Scientist: The target is the bulb-type lectin domain of putative lectin L633 from Acanthamoeba polyphaga mimivirus.

Target sequence: EIVSNGDNVLQQQQSLINGDFAASIQLDGNLCISNTKNQSVLWCSNSAELGQAPYFLLLRSDGNMCIQDSHNNPTWCSGVIGGQSPWKATLQSDGDLCINDYLGQELWCATR

Starting minibinder: MERILEADGFRFRLYFEKRRNAYMLKLRDEEGEREFNLNLMRNEEGELEVQGAMPERYKKAYEKNSDEILAYFLELIAQ

The two are predicted to dock like this:
């Protein structure tokens, strides 16, 4: 997981992993969730080739999760604008990536 | 709900996708198949604004319509 008031960055060479699922930023800037056992792709942000490499994923102090390019320009954001600090982004055991606030409210999920 | 925006002879569809309690506003070129998120973000003052990288053609559509796009976004959030 990444947490808005702590370890809040996923670097391009890093992955969130839970069971057979992984979430990572591809070299082209696309954030994708995949099943590592069968190589299937569950979801992508569809942000490939926007901005300039390298990229990183930032969970902002306002709860919005964004892909940032090498010039710190956002290329994709989750659109979270509410909830209560701190937020966390968790790759769940079912392969979904969700943003929850302090109270456990699911504010955004990639696939549902 | 969607709106049509025009810039330099191009037509764009502006629509949103709600993911639980998050709002993803998207812009799609009617002549192309690719869509892009318009990134609604809070600035340092806490105010909502649209930011982010996009292909040049979409930048022109955004720049010509930025006040209308933000107003549309704010209407969606207020619902």
């Amino acid at each position: 997981e990444i947490v808005s008031n702590g370890d809040n960055v996923l670097q391009q060479q890093q992955s969130l992993i839970n069971g057979d699922f992984a979430a990572s930023i591809q070299l082209d800037g696309n954030l994708c969730i995949s099943n590592t056992k069968n190589q299937s792709v569950l979801w992508c942000s569809n942000s490939a080739e926007l901005g300039q490499a390298p990229y990183f994923l930032l969970l902002r102090s306002d709860g919005n999760m964004c892909i940032q390019d090498s010039h710190n320009n956002p290329t994709w954001c989750s659109g979270v604008i509410g909830g209560q600090s701190p937020w966390k982004a968790t790759l769940q055991s079912d392969g979904d990536l969700c943003i929850n606030d302090y109270l456990g409210q699911e504010l955004w999920c990639a696939t549902r | 709900m969607e709106r049509i925006l025009e810039a330099d002879g191009f037509r764009f569809r502006l629509y949103f996708e709600k993911r639980r309690n998050a709002y993803m506003l998207k812009l799609r070129d009617e002549e192309g198949e690719r869509e892009f998120n318009l990134n609604l973000m809070r600035n340092e003052e806490g105010e909502l604004e649209v930011q982010g990288a996009m292909p040049e053609r979409y930048k022109k559509a955004y720049e010509k319509n930025s006040d209308e796009i933000l107003a549309y976004f704010l209407e969606l959030i207020a619902q």

Colleague: Every verdict on binding here comes from a predicted score for the interface, and the structures too are computed rather than measured.

Scientist: What happens with N21K, F36L and P55A in the binder?

Colleague: That variant is inferior by the score, so the starting design remains the baseline. Binder loop residue N21 pairs its backbone with target L107, while F36 on strand 4 and P55 in a loop rest against target L50. After the swaps, the binder cannot be placed reliably. Smaller side chains may cover that leucine poorly, but no single swap can be blamed.

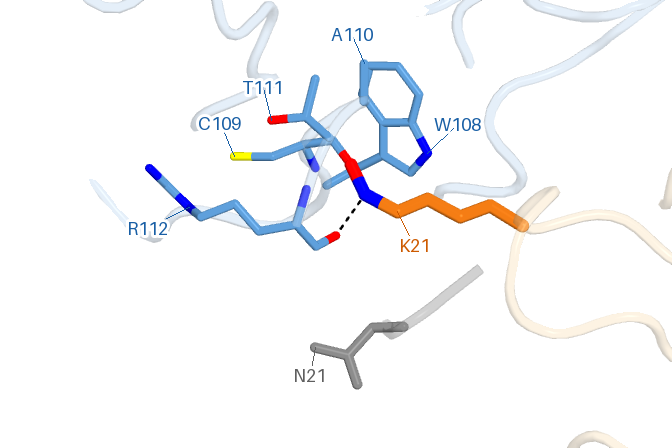
N21K near target W108, C109, A110, T111 and R112, with the old binder laid onto the new pose, the old side chain gray, the new one orange and target residues blue. Here and below, any dashes link polar atoms that lie close in one sampled model; only those that persist from model to model count as bonds in the text.

Scientist: How about N37I and N39H on strand 4, with Q51Y on strand 5?

Colleague: By the score it is inferior, and the swaps are dropped. Both binder asparagines lie against target W76, and N39 also hydrogen-bonds to the backbone of target C77. Binder Q51 only grazes target P74. The variant's placement is uncertain, though one inference is that compact amides suit this stretch of exposed backbone.

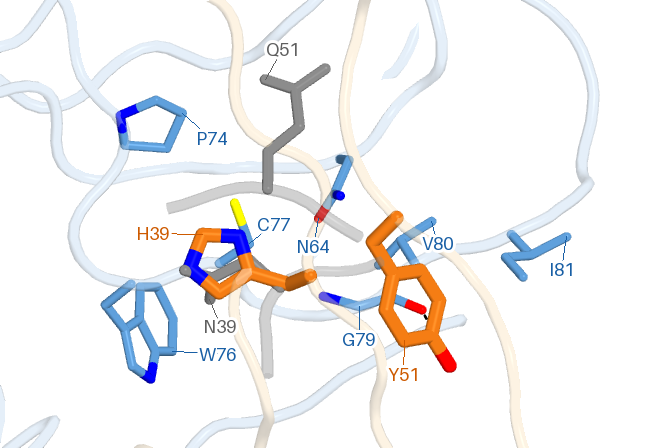
N39H and Q51Y with target N64, P74, W76, C77, G79, V80 and I81.

Scientist: And R34Q with E35T, where a loop enters strand 4?

Colleague: This pair is also inferior, leaving the baseline unchanged. Binder R34 donates a hydrogen bond to the backbone of target A48, and E35 brushes target N46. Glutamine may lack the reach of arginine, but there is no dependable model of the new complex to confirm that.

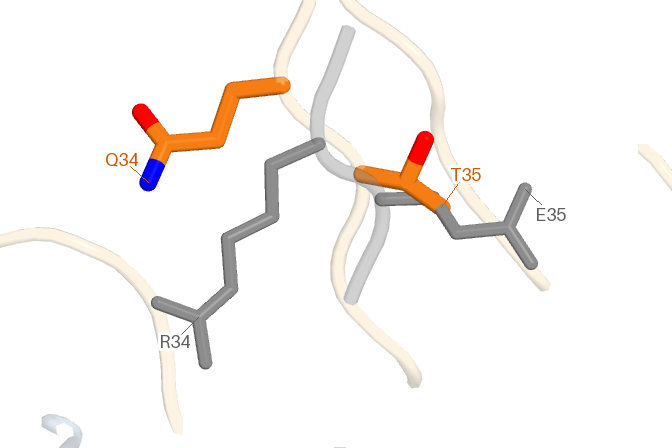
R34Q and E35T, with the old binder laid onto the new pose.

Scientist: What do F10L on strand 2 and M24Q on strand 3 do?

Colleague: They give a variant that is superior by the score and becomes the baseline. Binder M24 leans on target W76, whereas Q24 hydrogen-bonds to the backbone of target C77 and S78 and sits against S78. An amide can satisfy backbone groups that methionine cannot, which plausibly helps. Binder position 10 has no lasting target contact either way, but its contribution cannot be separated out.

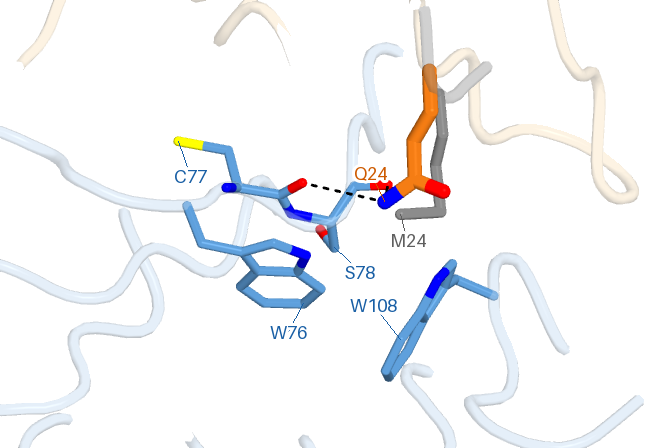
M24Q with target W76, C77, S78 and W108.

Scientist: What about R28K on strand 3?

Colleague: It is about level with the baseline and is not kept. The swap preserves the positive charge, and neither side chain consistently reaches the target.

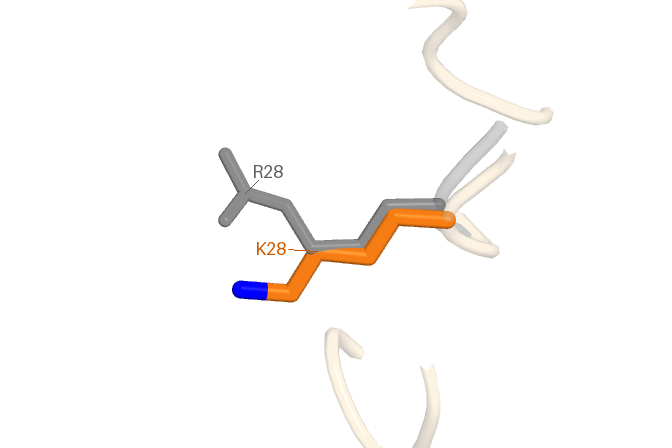
The binder's R28K swap in close-up.

Scientist: Suppose the binder takes L5I, K26Y and V50L, on strands 1, 3 and 5.

Colleague: The result is superior by the score, and all three carry forward. None of these positions engages the target steadily, before or after. Elsewhere, binder R19 gains contact with target W108, and Q24 loses its bond to the backbone of target S78. The swaps might stabilize the binder's own sheet, but the contacts do not explain the gain.

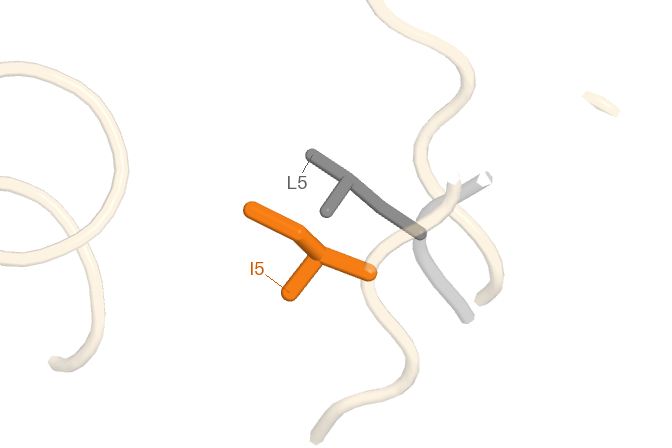
The binder's L5I swap in close-up.

Scientist: How does Q24Y fare with N37Q and N39Y?

Colleague: It is far inferior by the score and is discarded. In the baseline, binder Q24, N37 and N39 all hydrogen-bond to the backbone of target C77, with the asparagines also lying against target W76. The variant has no trustworthy docking arrangement. Every replacement is larger, so together they probably crowd this polar cluster and spoil its geometry.

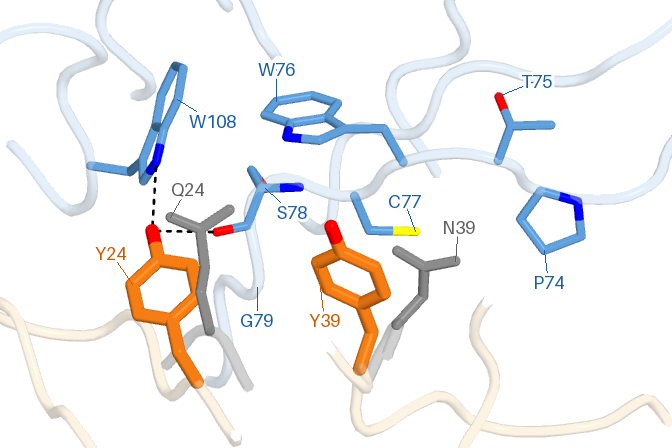
Q24Y and N39Y with target P74, T75, W76, C77, S78, G79 and W108.

Scientist: What comes of R20E in a loop and E35Q on strand 4?

Colleague: The score is roughly unchanged, so the baseline stays. Binder R20 forms a salt bridge with target E106 but also sits near the positive target R112. E20 has no persistent contact, and Q35 only skims target N46 and L50. Binder R19, N21 and R34 lose hydrogen bonds, while N37 gains one to the backbone of target T75. Relief from repulsion may offset the lost attraction.

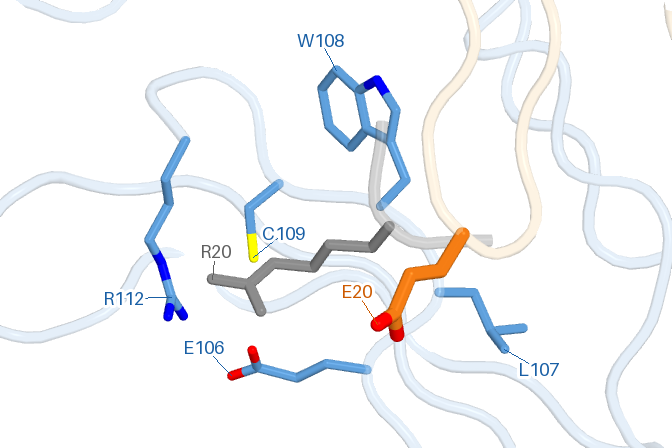
R20E with target E106, L107, W108, C109 and R112.

Scientist: And the loop swaps N21V and R34I?

Colleague: Together they are inferior by the score, and neither is kept. Binder V21 retains the backbone pairing with target L107, which needs no side-chain amide. I34 touches target N46 but cannot make arginine's hydrogen bonds to the backbone of target N46 and A48. That loss may matter, although bonds from binder R19 and N37 change too.

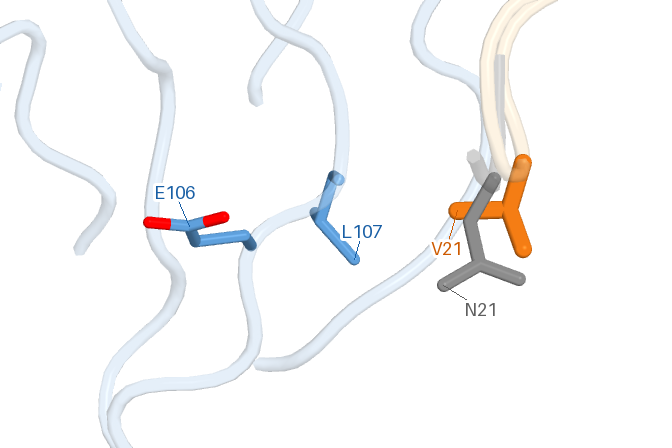
N21V with target E106 and L107.

Scientist: What does E35M do alone?

Colleague: It proves superior by the score and joins the baseline. This strand 4 position trades a glancing contact with target N46 for one with target L50, while binder N37 loses its bond to the backbone of target C77. Methionine may suit a neighboring leucine better than charged glutamate does, but so faint a contact is a thin explanation.

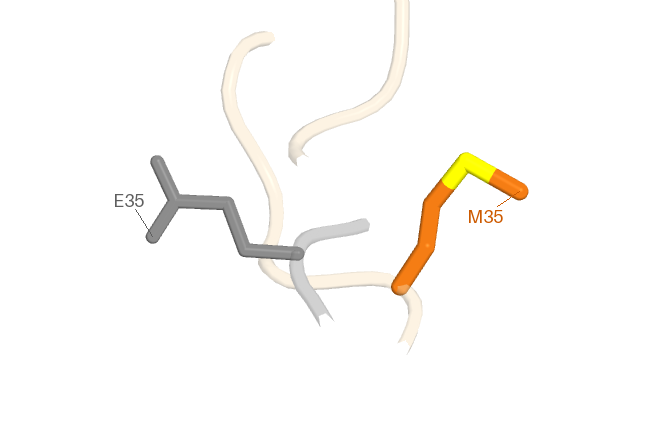
The binder's E35M swap in close-up.

Scientist: And F12M on strand 2?

Colleague: That variant is superior and becomes the baseline. Neither side chain holds a contact with the target, so the interface offers no explanation. An effect on the binder's own packing is possible.

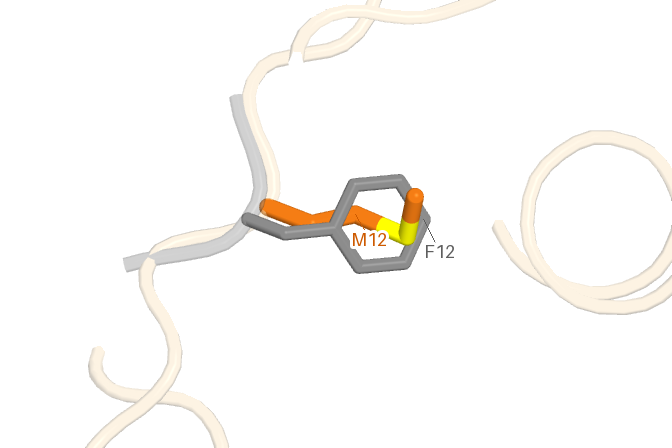
The binder's F12M swap in close-up.

Scientist: How does N37M compare?

Colleague: By the score it is inferior, so N37 stays. The binder's asparagine hydrogen-bonds to the backbone of target T75 while resting on W76. Methionine touches target W76 and C77 but gives up that bond. Binder N39 also loses contact with target W76, and L40 loses its backbone bond to target N64. Despite gains at binder R19 and R34, the longer nonpolar side chain seems to unsettle strand 4.

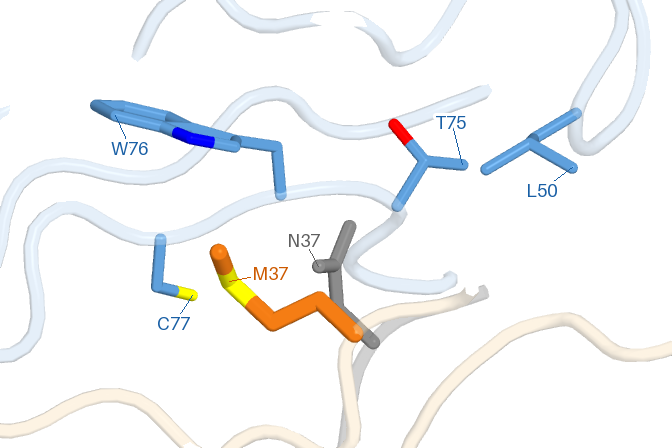
N37M with target L50, T75, W76 and C77.

Scientist: What if the binder gets Q24M, E49F and L50V?

Colleague: The variant is inferior by the score and is set aside. Binder M24 returns to target W76, giving up glutamine's bond to the backbone of target C77. Binder positions 49 and 50 have no regular target contact, while F36 loses its hold on target L50. This again suggests an amide suits position 24, though the other swaps could contribute.

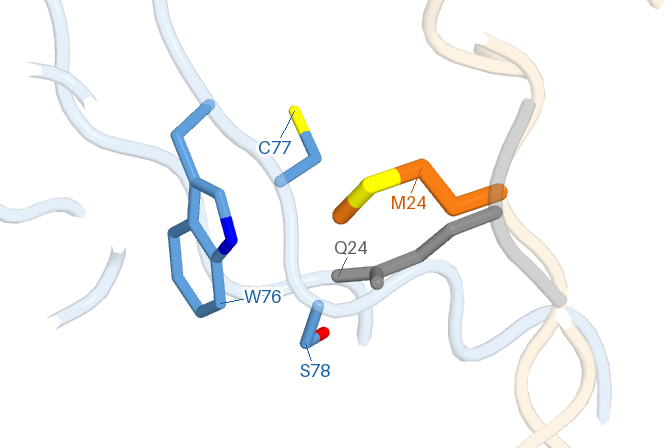
Q24M with target W76, C77 and S78.

Scientist: What about A22S on strand 3?

Colleague: It comes out far inferior by the score, so alanine stays. Binder A22 nestles among target G79, V80 and W108 and pairs its backbone with target L107. Serine occupies the same niche without that pairing. Binder R19 and R20 also lose contact with target W108, and the salt bridge to target E106 disappears. A hydroxyl is probably costly to bury in this tight, largely nonpolar space.

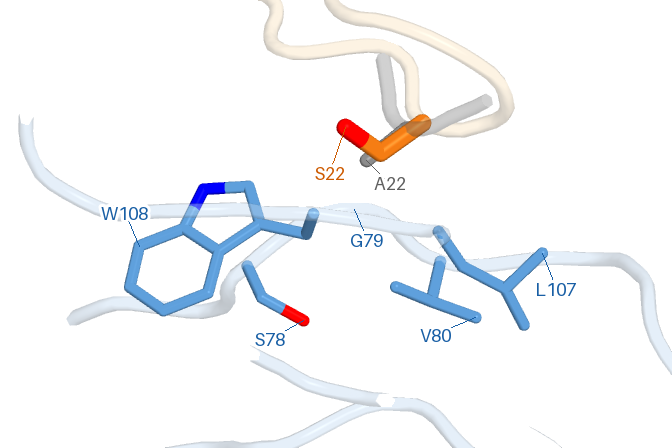
A22S with target S78, G79, V80, L107 and W108.

Scientist: And L48Y on strand 5, with G52A in the following loop?

Colleague: They roughly tie with the baseline and are not adopted. Binder Y48 just reaches target I81, where L48 has no stable contact in this baseline. Binder position 52 grazes target P74 as either glycine or alanine. Contacts elsewhere come and go, and these peripheral positions appear to tolerate the extra bulk.

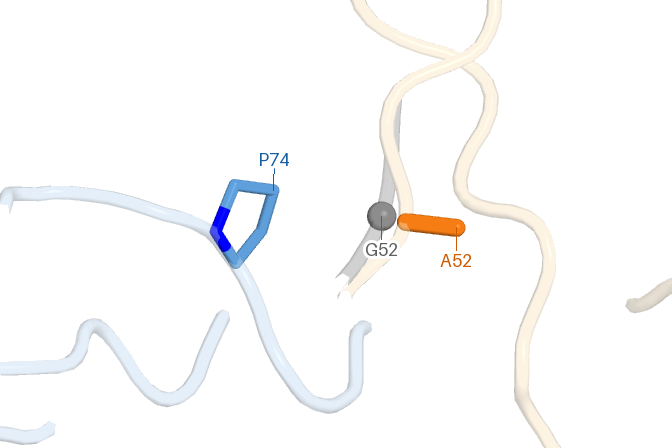
G52A with target P74.

Scientist: What happens when A22T accompanies Q24I?

Colleague: That combination is inferior by the score, and the baseline holds. The binder shifts on the target. Its T22 leaves alanine's niche to touch target W76 and hydrogen-bond to W108, while I24 loses the bond to target C77 and finds no steady partner. Branched threonine may be too large for the niche, but the missing amide could matter as well.

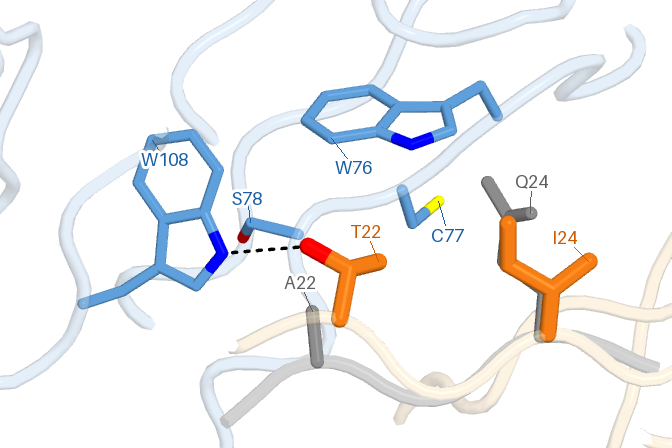
A22T and Q24I with target W76, C77, S78 and W108, with the old binder laid onto the new pose.

Scientist: How about N43D on strand 4, with E49Y and Q51E on strand 5?

Colleague: This variant is superior by the score, and all three swaps are kept. Binder positions 43 and 49 make no sustained target contact, and E51 rests on target P74 just as Q51 does. Binder M41 loses contact with target C77. These changes do not account for the gain or single out a swap.

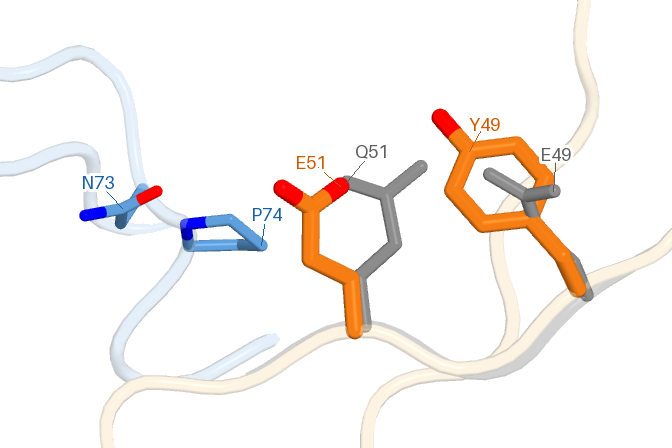
Q51E and E49Y with target N73 and P74.

Scientist: Which design is best overall?

Colleague: The one just reached, which is far superior to the start by the score and has a confidently predicted interface. It carries L5I, F10L, F12M, M24Q, K26Y, E35M, N43D, E49Y, V50L and Q51E.

Final sequence: MERIIEADGLRMRLYFEKRRNAYQLYLRDEEGERMFNLNLMRDEEGELYLEGAMPERYKKAYEKNSDEILAYFLELIAQ

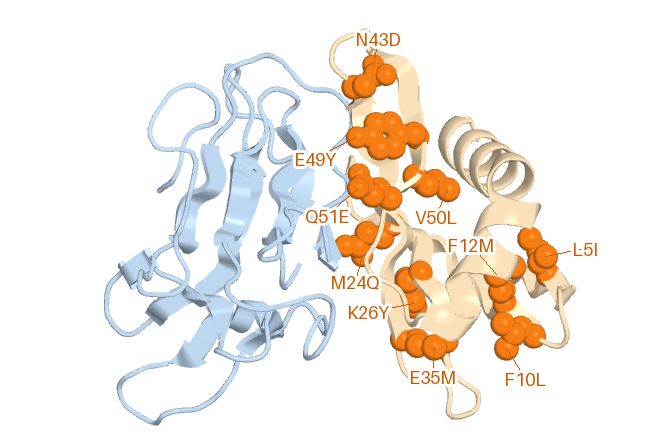
The whole final complex, with the target pale blue, the binder pale orange and side chains that differ from the start as orange spheres.

Scientist: So what does this target want from a binder?

Colleague: The predictions favor a binder that satisfies exposed target backbone while covering the nonpolar side chains beside it. On strand 3, they favor a tiny, nonpolar alanine at binder position 22, against target G79, V80 and W108. On either side, binder N21 pairs its backbone with target I81 and L107, and Y23 with target G79.

They also favor amides at binder Q24, N37 and N39, which between them bond to the backbone of target P74, T75 and C77. Only N37 has the support of a swap made alone. Around this center, the modelled interface uses hydrophobic side chains: binder F36 on target L50, M41 on target R60, C66 and P74, and Y23, L40 and I77 on target I81. Binder R19 and R20 cover target W108, though the R20 salt bridge appears dispensable. Methionine is favored at binder positions 12 and 35 despite little or no target contact.

For predicted binding, avoid a hydroxyl or added bulk at binder position 22, and avoid replacing the amides at 24, 37 and 39 with bulkier or nonpolar side chains.